User: How can a small protein grip a surface where greasy and aromatic side chains lie among acidic ones? The target is [ribosomal protein bS18]-alanine N-acetyltransferase from Erysipelothrix sp.

Target sequence: MDLTINDLDSIMELEVSLFEKPYTRDDYVFLLSDNPHIIAKKLTVNETLIGYGVIQFLYNSANLLTIGIKQDYQSQGYGRKLLLELIEAMKKREVNEIFLEVRVSNQRAINLYKSLGFKENRLRKNYYGNEDGIEMIRKEVENHE

Starting minibinder: MNLTKEQREEAIEELADSYLAVHPDFEYTDEGRESAERVMKMFGLEEEYEKDYFFELIEERLQ

Modelled complex:
């Protein structure tokens, strides 16, 4: 399902609960205001927002900006499901490489990304201000089946 | 992101337009600068010359 500006309050509740340095409300207003280079997806259970992901793309490249799953729903495959939906959306738009940054300490997220074809590319020193980040890249396979 | 110089310049031009569409009353304060630079970072535009060009376009469009 598409994440839209109507989800803003629910996004902010989850964002502050999930991330040490959350994006601001203004950031999401910009991202969700008909930006042609943004794809945003959500997951709901009984009309409650339980997960969201936002990806930015330009030409043949994309940046996964955020992916978050409500704490009680974590480790149940929802993050993988959302990420696959975003990857498929990028494939339809002829994006052939997806970048992301992740805290070096976030082994669970790193393992999830690796399982979906992302590979560590470079260390981003002090990227988070208090921690290094790892840039990871997923490249699309030329022979699609 | 792996963009050519020309693609980066086009992206900066488009981003300046999009940013001002959302923030038509932009003011060159610490908060305004930080907000704009955060948006640029989301689009992979983190180099000083890219920021210089972006703010040059913002200034031009606000005149």

Advisor: It has to cover the nonpolar groups while leaving the charges with water or a partner. At the start, the binder's first two helices gather around target F30, while binder R38 and E46 form salt bridges with target D27 and R124. All structures and binding effects here come from calculation, not measurement.

User: What does the first round, R38H in helix 2, do?

Advisor: It gives a much poorer predicted binder. Histidine trades the salt bridge with target D27 for a hydrogen bond. Binder M42 also loses target L31 and L65, and binder F43 exchanges target H37 for L31, so disturbed packing nearby may contribute.

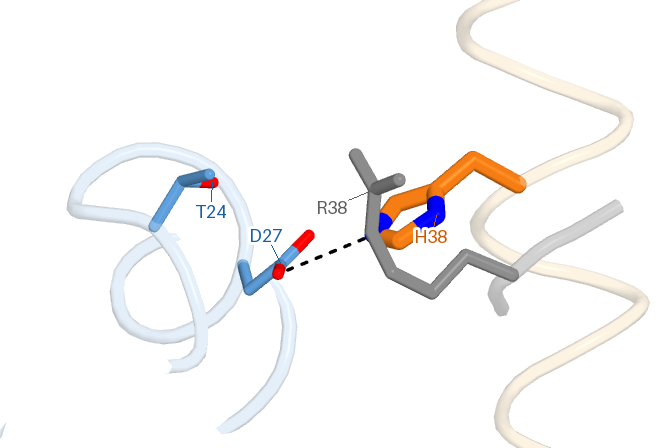
R38H beside target T24 and D27, with the old side chain gray, the new one orange and target residues blue. Each close-up shows one of several predicted models, with close polar atoms joined by dashes; the text goes by what most predictions agree on, which may be fewer bonds.

User: And V39I, next door?

Advisor: The calculation favors it, and it becomes the current lead. Valine touches target F30, while isoleucine, one carbon larger, also reaches target D27. It probably fills the space better, although binder F43 loses contact with target H37 and L58.

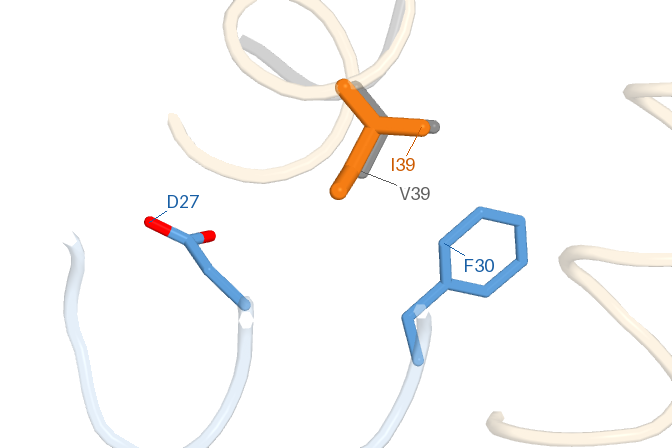
V39I with target D27 and F30.

User: What about adding S18L in helix 1?

Advisor: This is a better predicted binder, so the current lead now carries V39I and S18L. Leucine keeps serine's contact with target F30 and adds P36, and binder F43 regains target H37 and L58. A nonpolar side chain plausibly suits the phenylalanine and proline rings better than a small hydroxyl does.

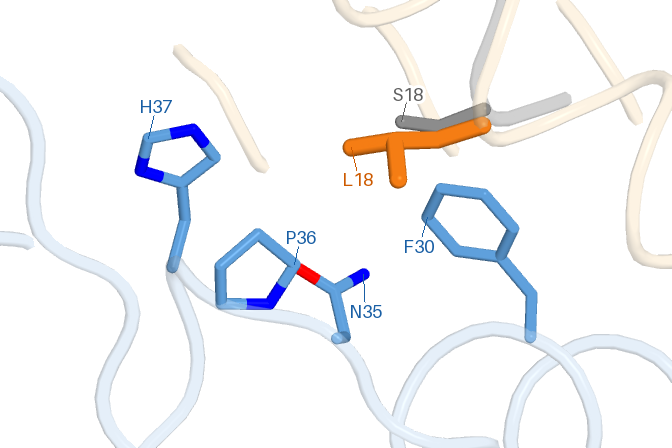
S18L among target F30, N35, P36 and H37.

User: How does I39Q fare?

Advisor: It is disfavored by the calculation. Glutamine still lies against target F30 and adds a hydrogen bond to target D26, but binder M42 loses its backbone hydrogen bond to target N63. The new bond may not repay the cost of taking an amide out of water.

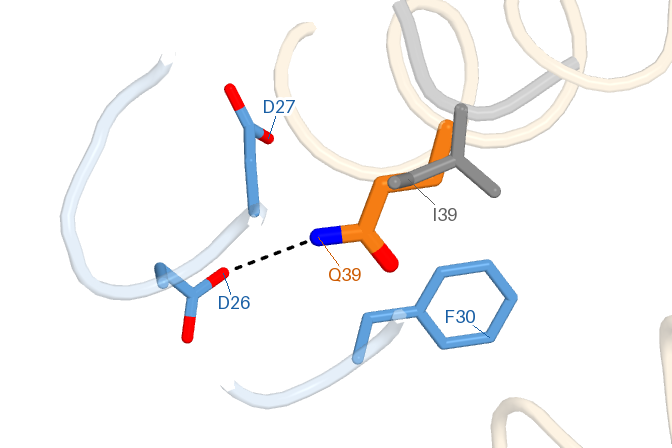
I39Q near target D26, D27 and F30.

User: What happens with A11L in helix 1?

Advisor: The result is a poorer predicted binder than the current lead. Leucine touches target L58, as alanine does. Elsewhere, binder M1 and H23 gain contacts, but binder N2, L15 and F43 lose target E97, F30 and H37, respectively. The extra bulk may shift how the helix sits.

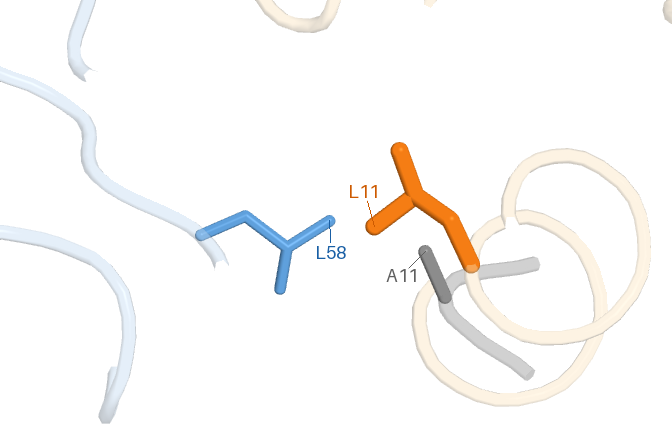
A11L next to target L58.

User: And Q7Y, earlier in that helix?

Advisor: The calculation disfavors it. Either side chain rests against target Y59, but with tyrosine, binder M1 loses target Q56 and L58, and binder N2 loses its hydrogen bond to target E97. Accommodating the ring seems to displace the binder's N-terminus.

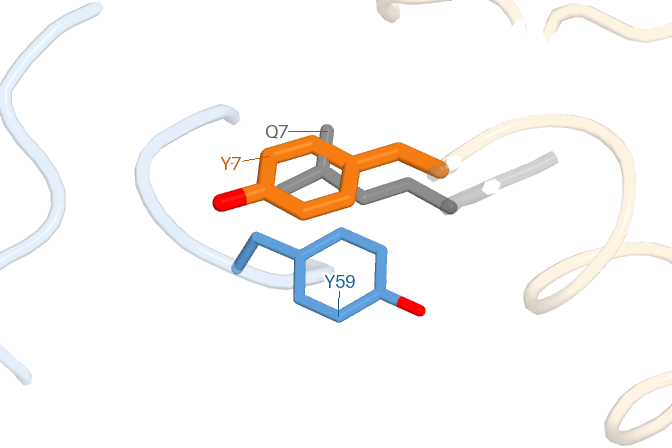
Q7Y beside target Y59.

User: What does R38Q do?

Advisor: Predicted binding is about unchanged, and the current lead keeps arginine. Glutamine gives up the salt bridge and only grazes target Y23 and D27, while binder V22 loses target V29. The bridge therefore looks dispensable, and its loss alone is unlikely to explain the histidine result.

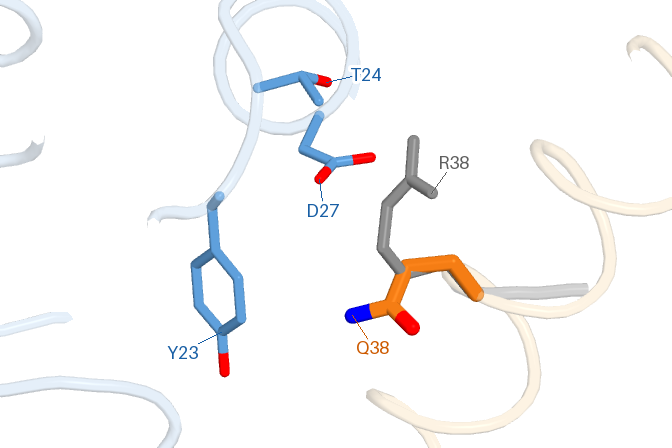
R38Q with target Y23, T24 and D27.

User: How about the isomer swap I39L?

Advisor: It makes a poorer predicted binder. Leucine touches target D27 as well as F30, isoleucine's partner in the current lead, so the contacts don't explain the drop. Isoleucine branches closer to the backbone, and that shape may fit better.

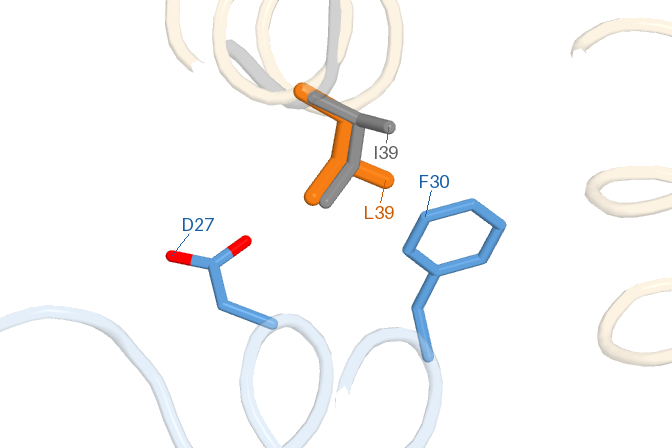
I39L against target D27 and F30.

User: And an aromatic ring there, I39F?

Advisor: That is strongly disfavored by the calculation. Contact with target F30 remains, but binder L15 loses that ring, binder V22 loses target V29, and the backbone hydrogen bond from binder M42 to target N63 disappears. Phenylalanine probably crowds a space that several side chains share.

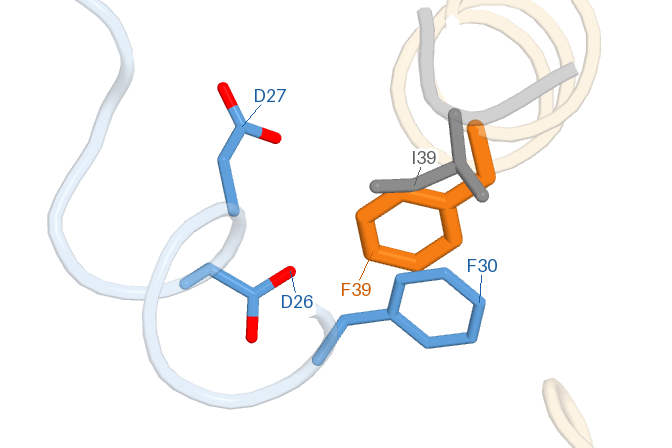
I39F near target D26, D27 and F30.

User: What comes of the mutation Q7E?

Advisor: The calculation has no real preference, so glutamine stays. Glutamate is nearly the same shape and leans on target Y59 as glutamine does. Taken with the tyrosine result, this suggests size matters more here than a negative charge.

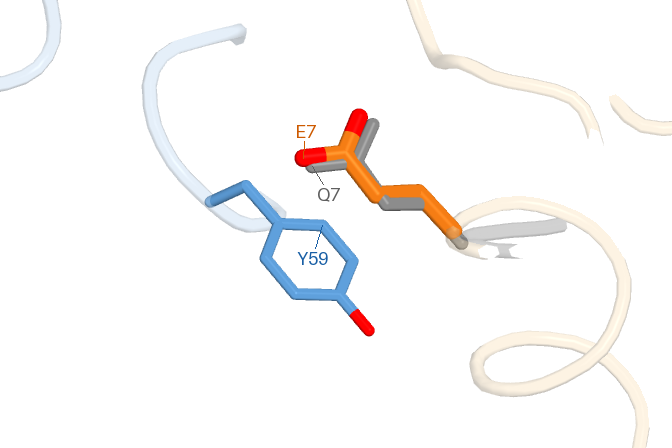
Q7E alongside target Y59.

User: What about L3F, in the N-terminal loop?

Advisor: It is about level in predicted binding and is not kept. Phenylalanine retains target L58 and Y59 and adds S61, and binder Q7 gains a backbone hydrogen bond to target Y59. However, binder M1 trades target Q56 and L58 for F99, and binder N2 loses target E97. The gains and losses may cancel.

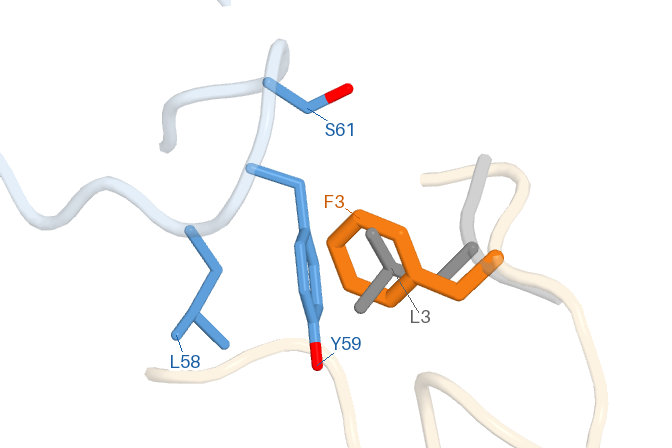
L3F with target L58, Y59 and S61.

User: How does the round with I39Y turn out?

Advisor: It yields a far poorer predicted binder. Tyrosine keeps target F30, and both touches and hydrogen-bonds to target D27, but binder L15, L18 and Y19 all come away from target F30. As with phenylalanine, a large ring on helix 2 appears to push helix 1 aside.

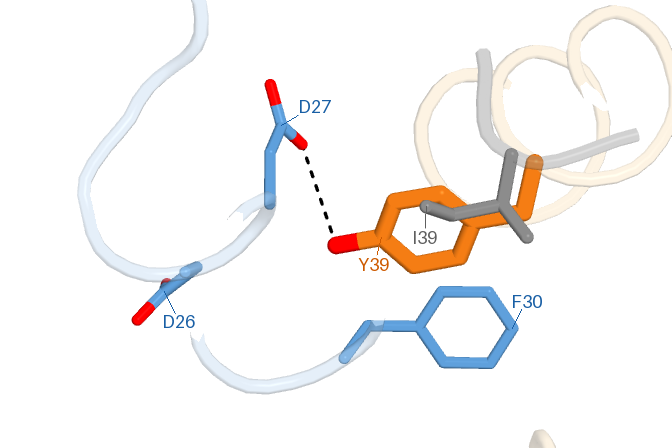
I39Y beside target D26, D27 and F30.

User: And K41I, also in helix 2?

Advisor: Predicted binding hardly moves, and lysine remains. Lysine lies against target Y127, whereas isoleucine finds no lasting partner on the target. That contact apparently contributes little.

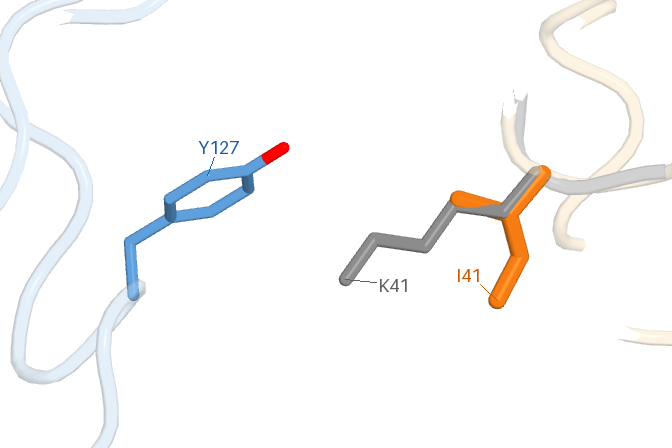
K41I near target Y127.

User: What does E50D do in helix 3?

Advisor: It is neither favored nor disfavored by the calculation, and is not carried forward. Neither acid makes a persistent contact with the target, which probably explains why shortening it matters so little, even though binder M1 picks up target A62.

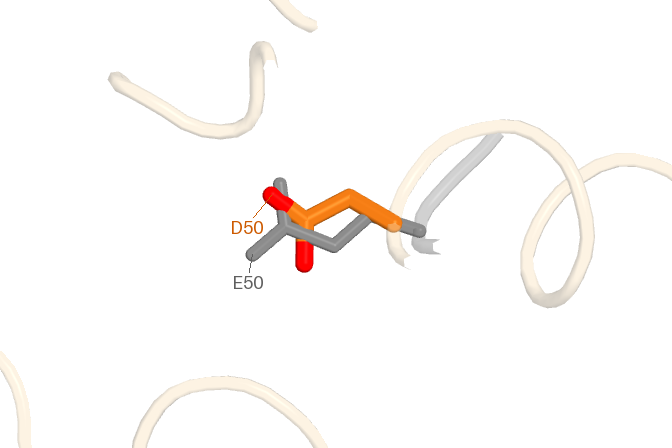
E50D, with no target residue close enough to draw.

User: How about H23F, in the loop after helix 1?

Advisor: This one is a better predicted binder, and it joins V39I and S18L in the current lead. Histidine only brushes target D26 and F30, while phenylalanine settles against both and against target V29. The less polar ring likely extends the hydrophobic cover over this target helix.

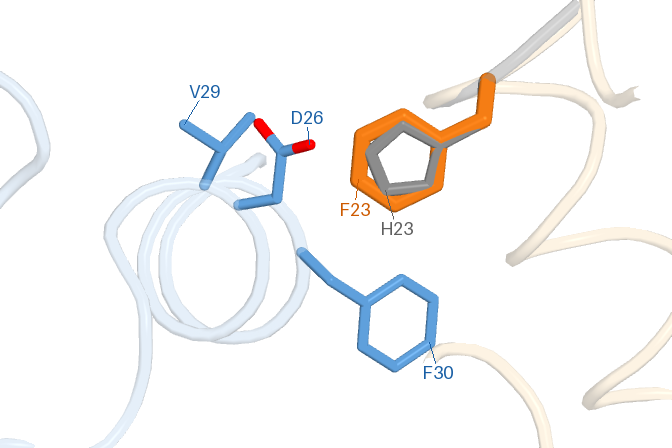
H23F with target D26, V29 and F30.

User: And V22F, just before it?

Advisor: The calculation strongly disfavors it. Valine touches target V29 and F30, whereas phenylalanine keeps F30 but leaves V29 for target S33. The ring may be too large for valine's niche and have to point elsewhere.

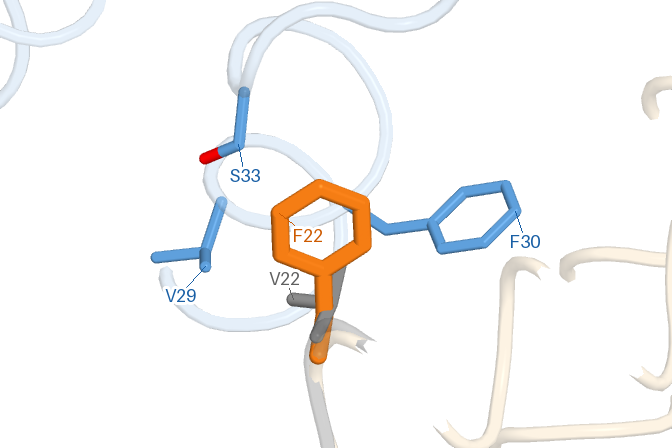
V22F among target V29, F30 and S33.

User: What is the effect of A11S?

Advisor: It is an essentially equal predicted binder, so alanine stays. Serine preserves the contact with target L58, and binder M1 gains target A62. Set beside the leucine result, this suggests that staying small matters more here than being nonpolar.

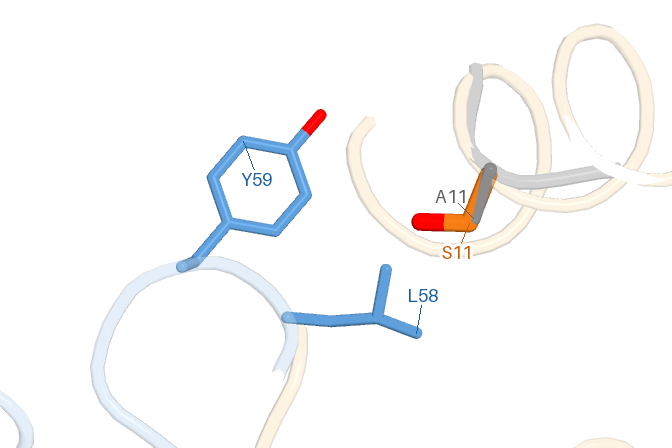
A11S near target L58 and Y59.

User: And N2H, in the N-terminal loop?

Advisor: There is little change in predicted binding, and the mutation is not adopted. Histidine hydrogen-bonds to target E97, as asparagine does, and also touches target F99. Either polar side chain seems able to serve the acid, with no evident benefit from the added contact.

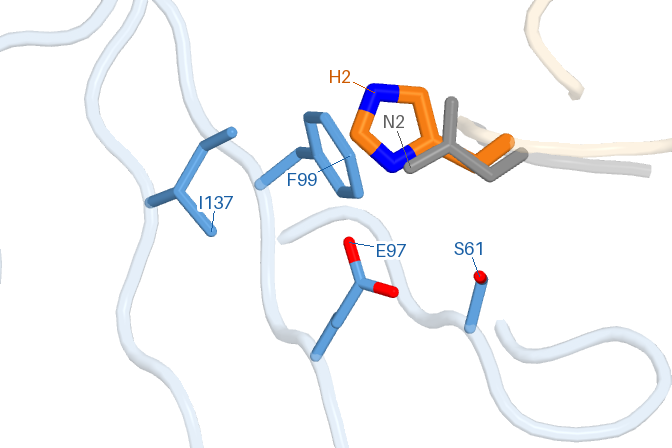
N2H with target S61, E97, F99 and I137.

User: What happens with V22Y?

Advisor: It is a much poorer predicted binder than the current lead. Tyrosine rests against target S33 and hydrogen-bonds to its backbone, but gives up valine's contacts with target V29 and F30. Both aromatic replacements leave target V29, which points to bulk as the likely problem.

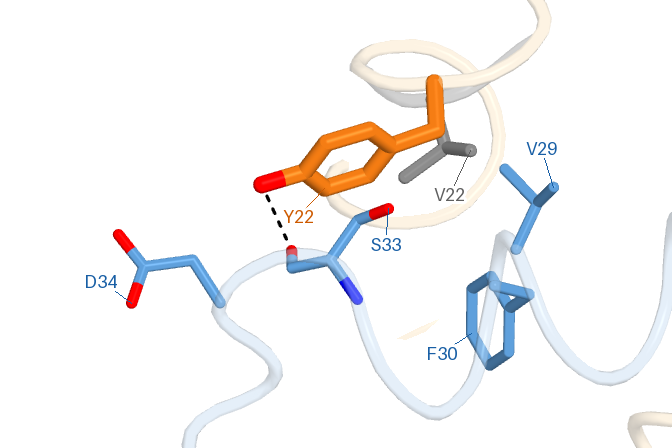
V22Y beside target V29, F30, S33 and D34.

User: Which design comes out best overall?

Advisor: The one carrying S18L, H23F and V39I. It is a far better predicted binder than the start, and its interface is modelled with confidence.

Final sequence: MNLTKEQREEAIEELADLYLAVFPDFEYTDEGRESAERIMKMFGLEEEYEKDYFFELIEERLQ

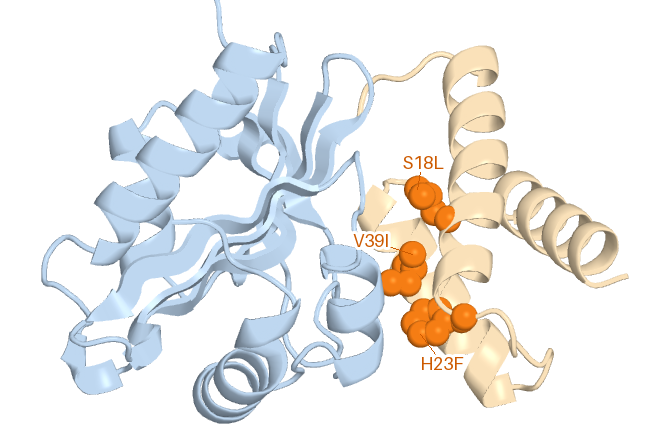
The whole final complex, with the target pale blue, the binder pale orange and the side chains changed by S18L, H23F and V39I as orange spheres.

User: So what does this target want from a binder?

Advisor: The predictions favor a closely fitted nonpolar cluster around target F30, made of binder L15, L18, Y19, V22, F23, I39 and F43. Among the side chains tried, they prefer leucine at binder position 18, reaching target P36, and phenylalanine at loop position 23, reaching target V29. Positions 22 and 39 do best with compact side chains that branch near the backbone, valine and isoleucine respectively.

Beside that cluster, binder M42 lies against target Y23, D27, L31 and L65, and binder E10, E14 and E46 make polar links to target Y59, H37 and R124. None of these binder residues is varied, so their importance is untested. Predicted binding tolerates the mutations tried at binder positions 2, 3, 41 and 50, along with glutamate at 7, serine at 11 and glutamine at 38.

The calculations argue most strongly against aromatic rings at binder positions 22 and 39 and histidine at 38. They also disfavor glutamine or leucine at 39, leucine at 11 and tyrosine at 7. At 22 and 39, they favor keeping the nonpolar fit over gaining a hydrogen bond.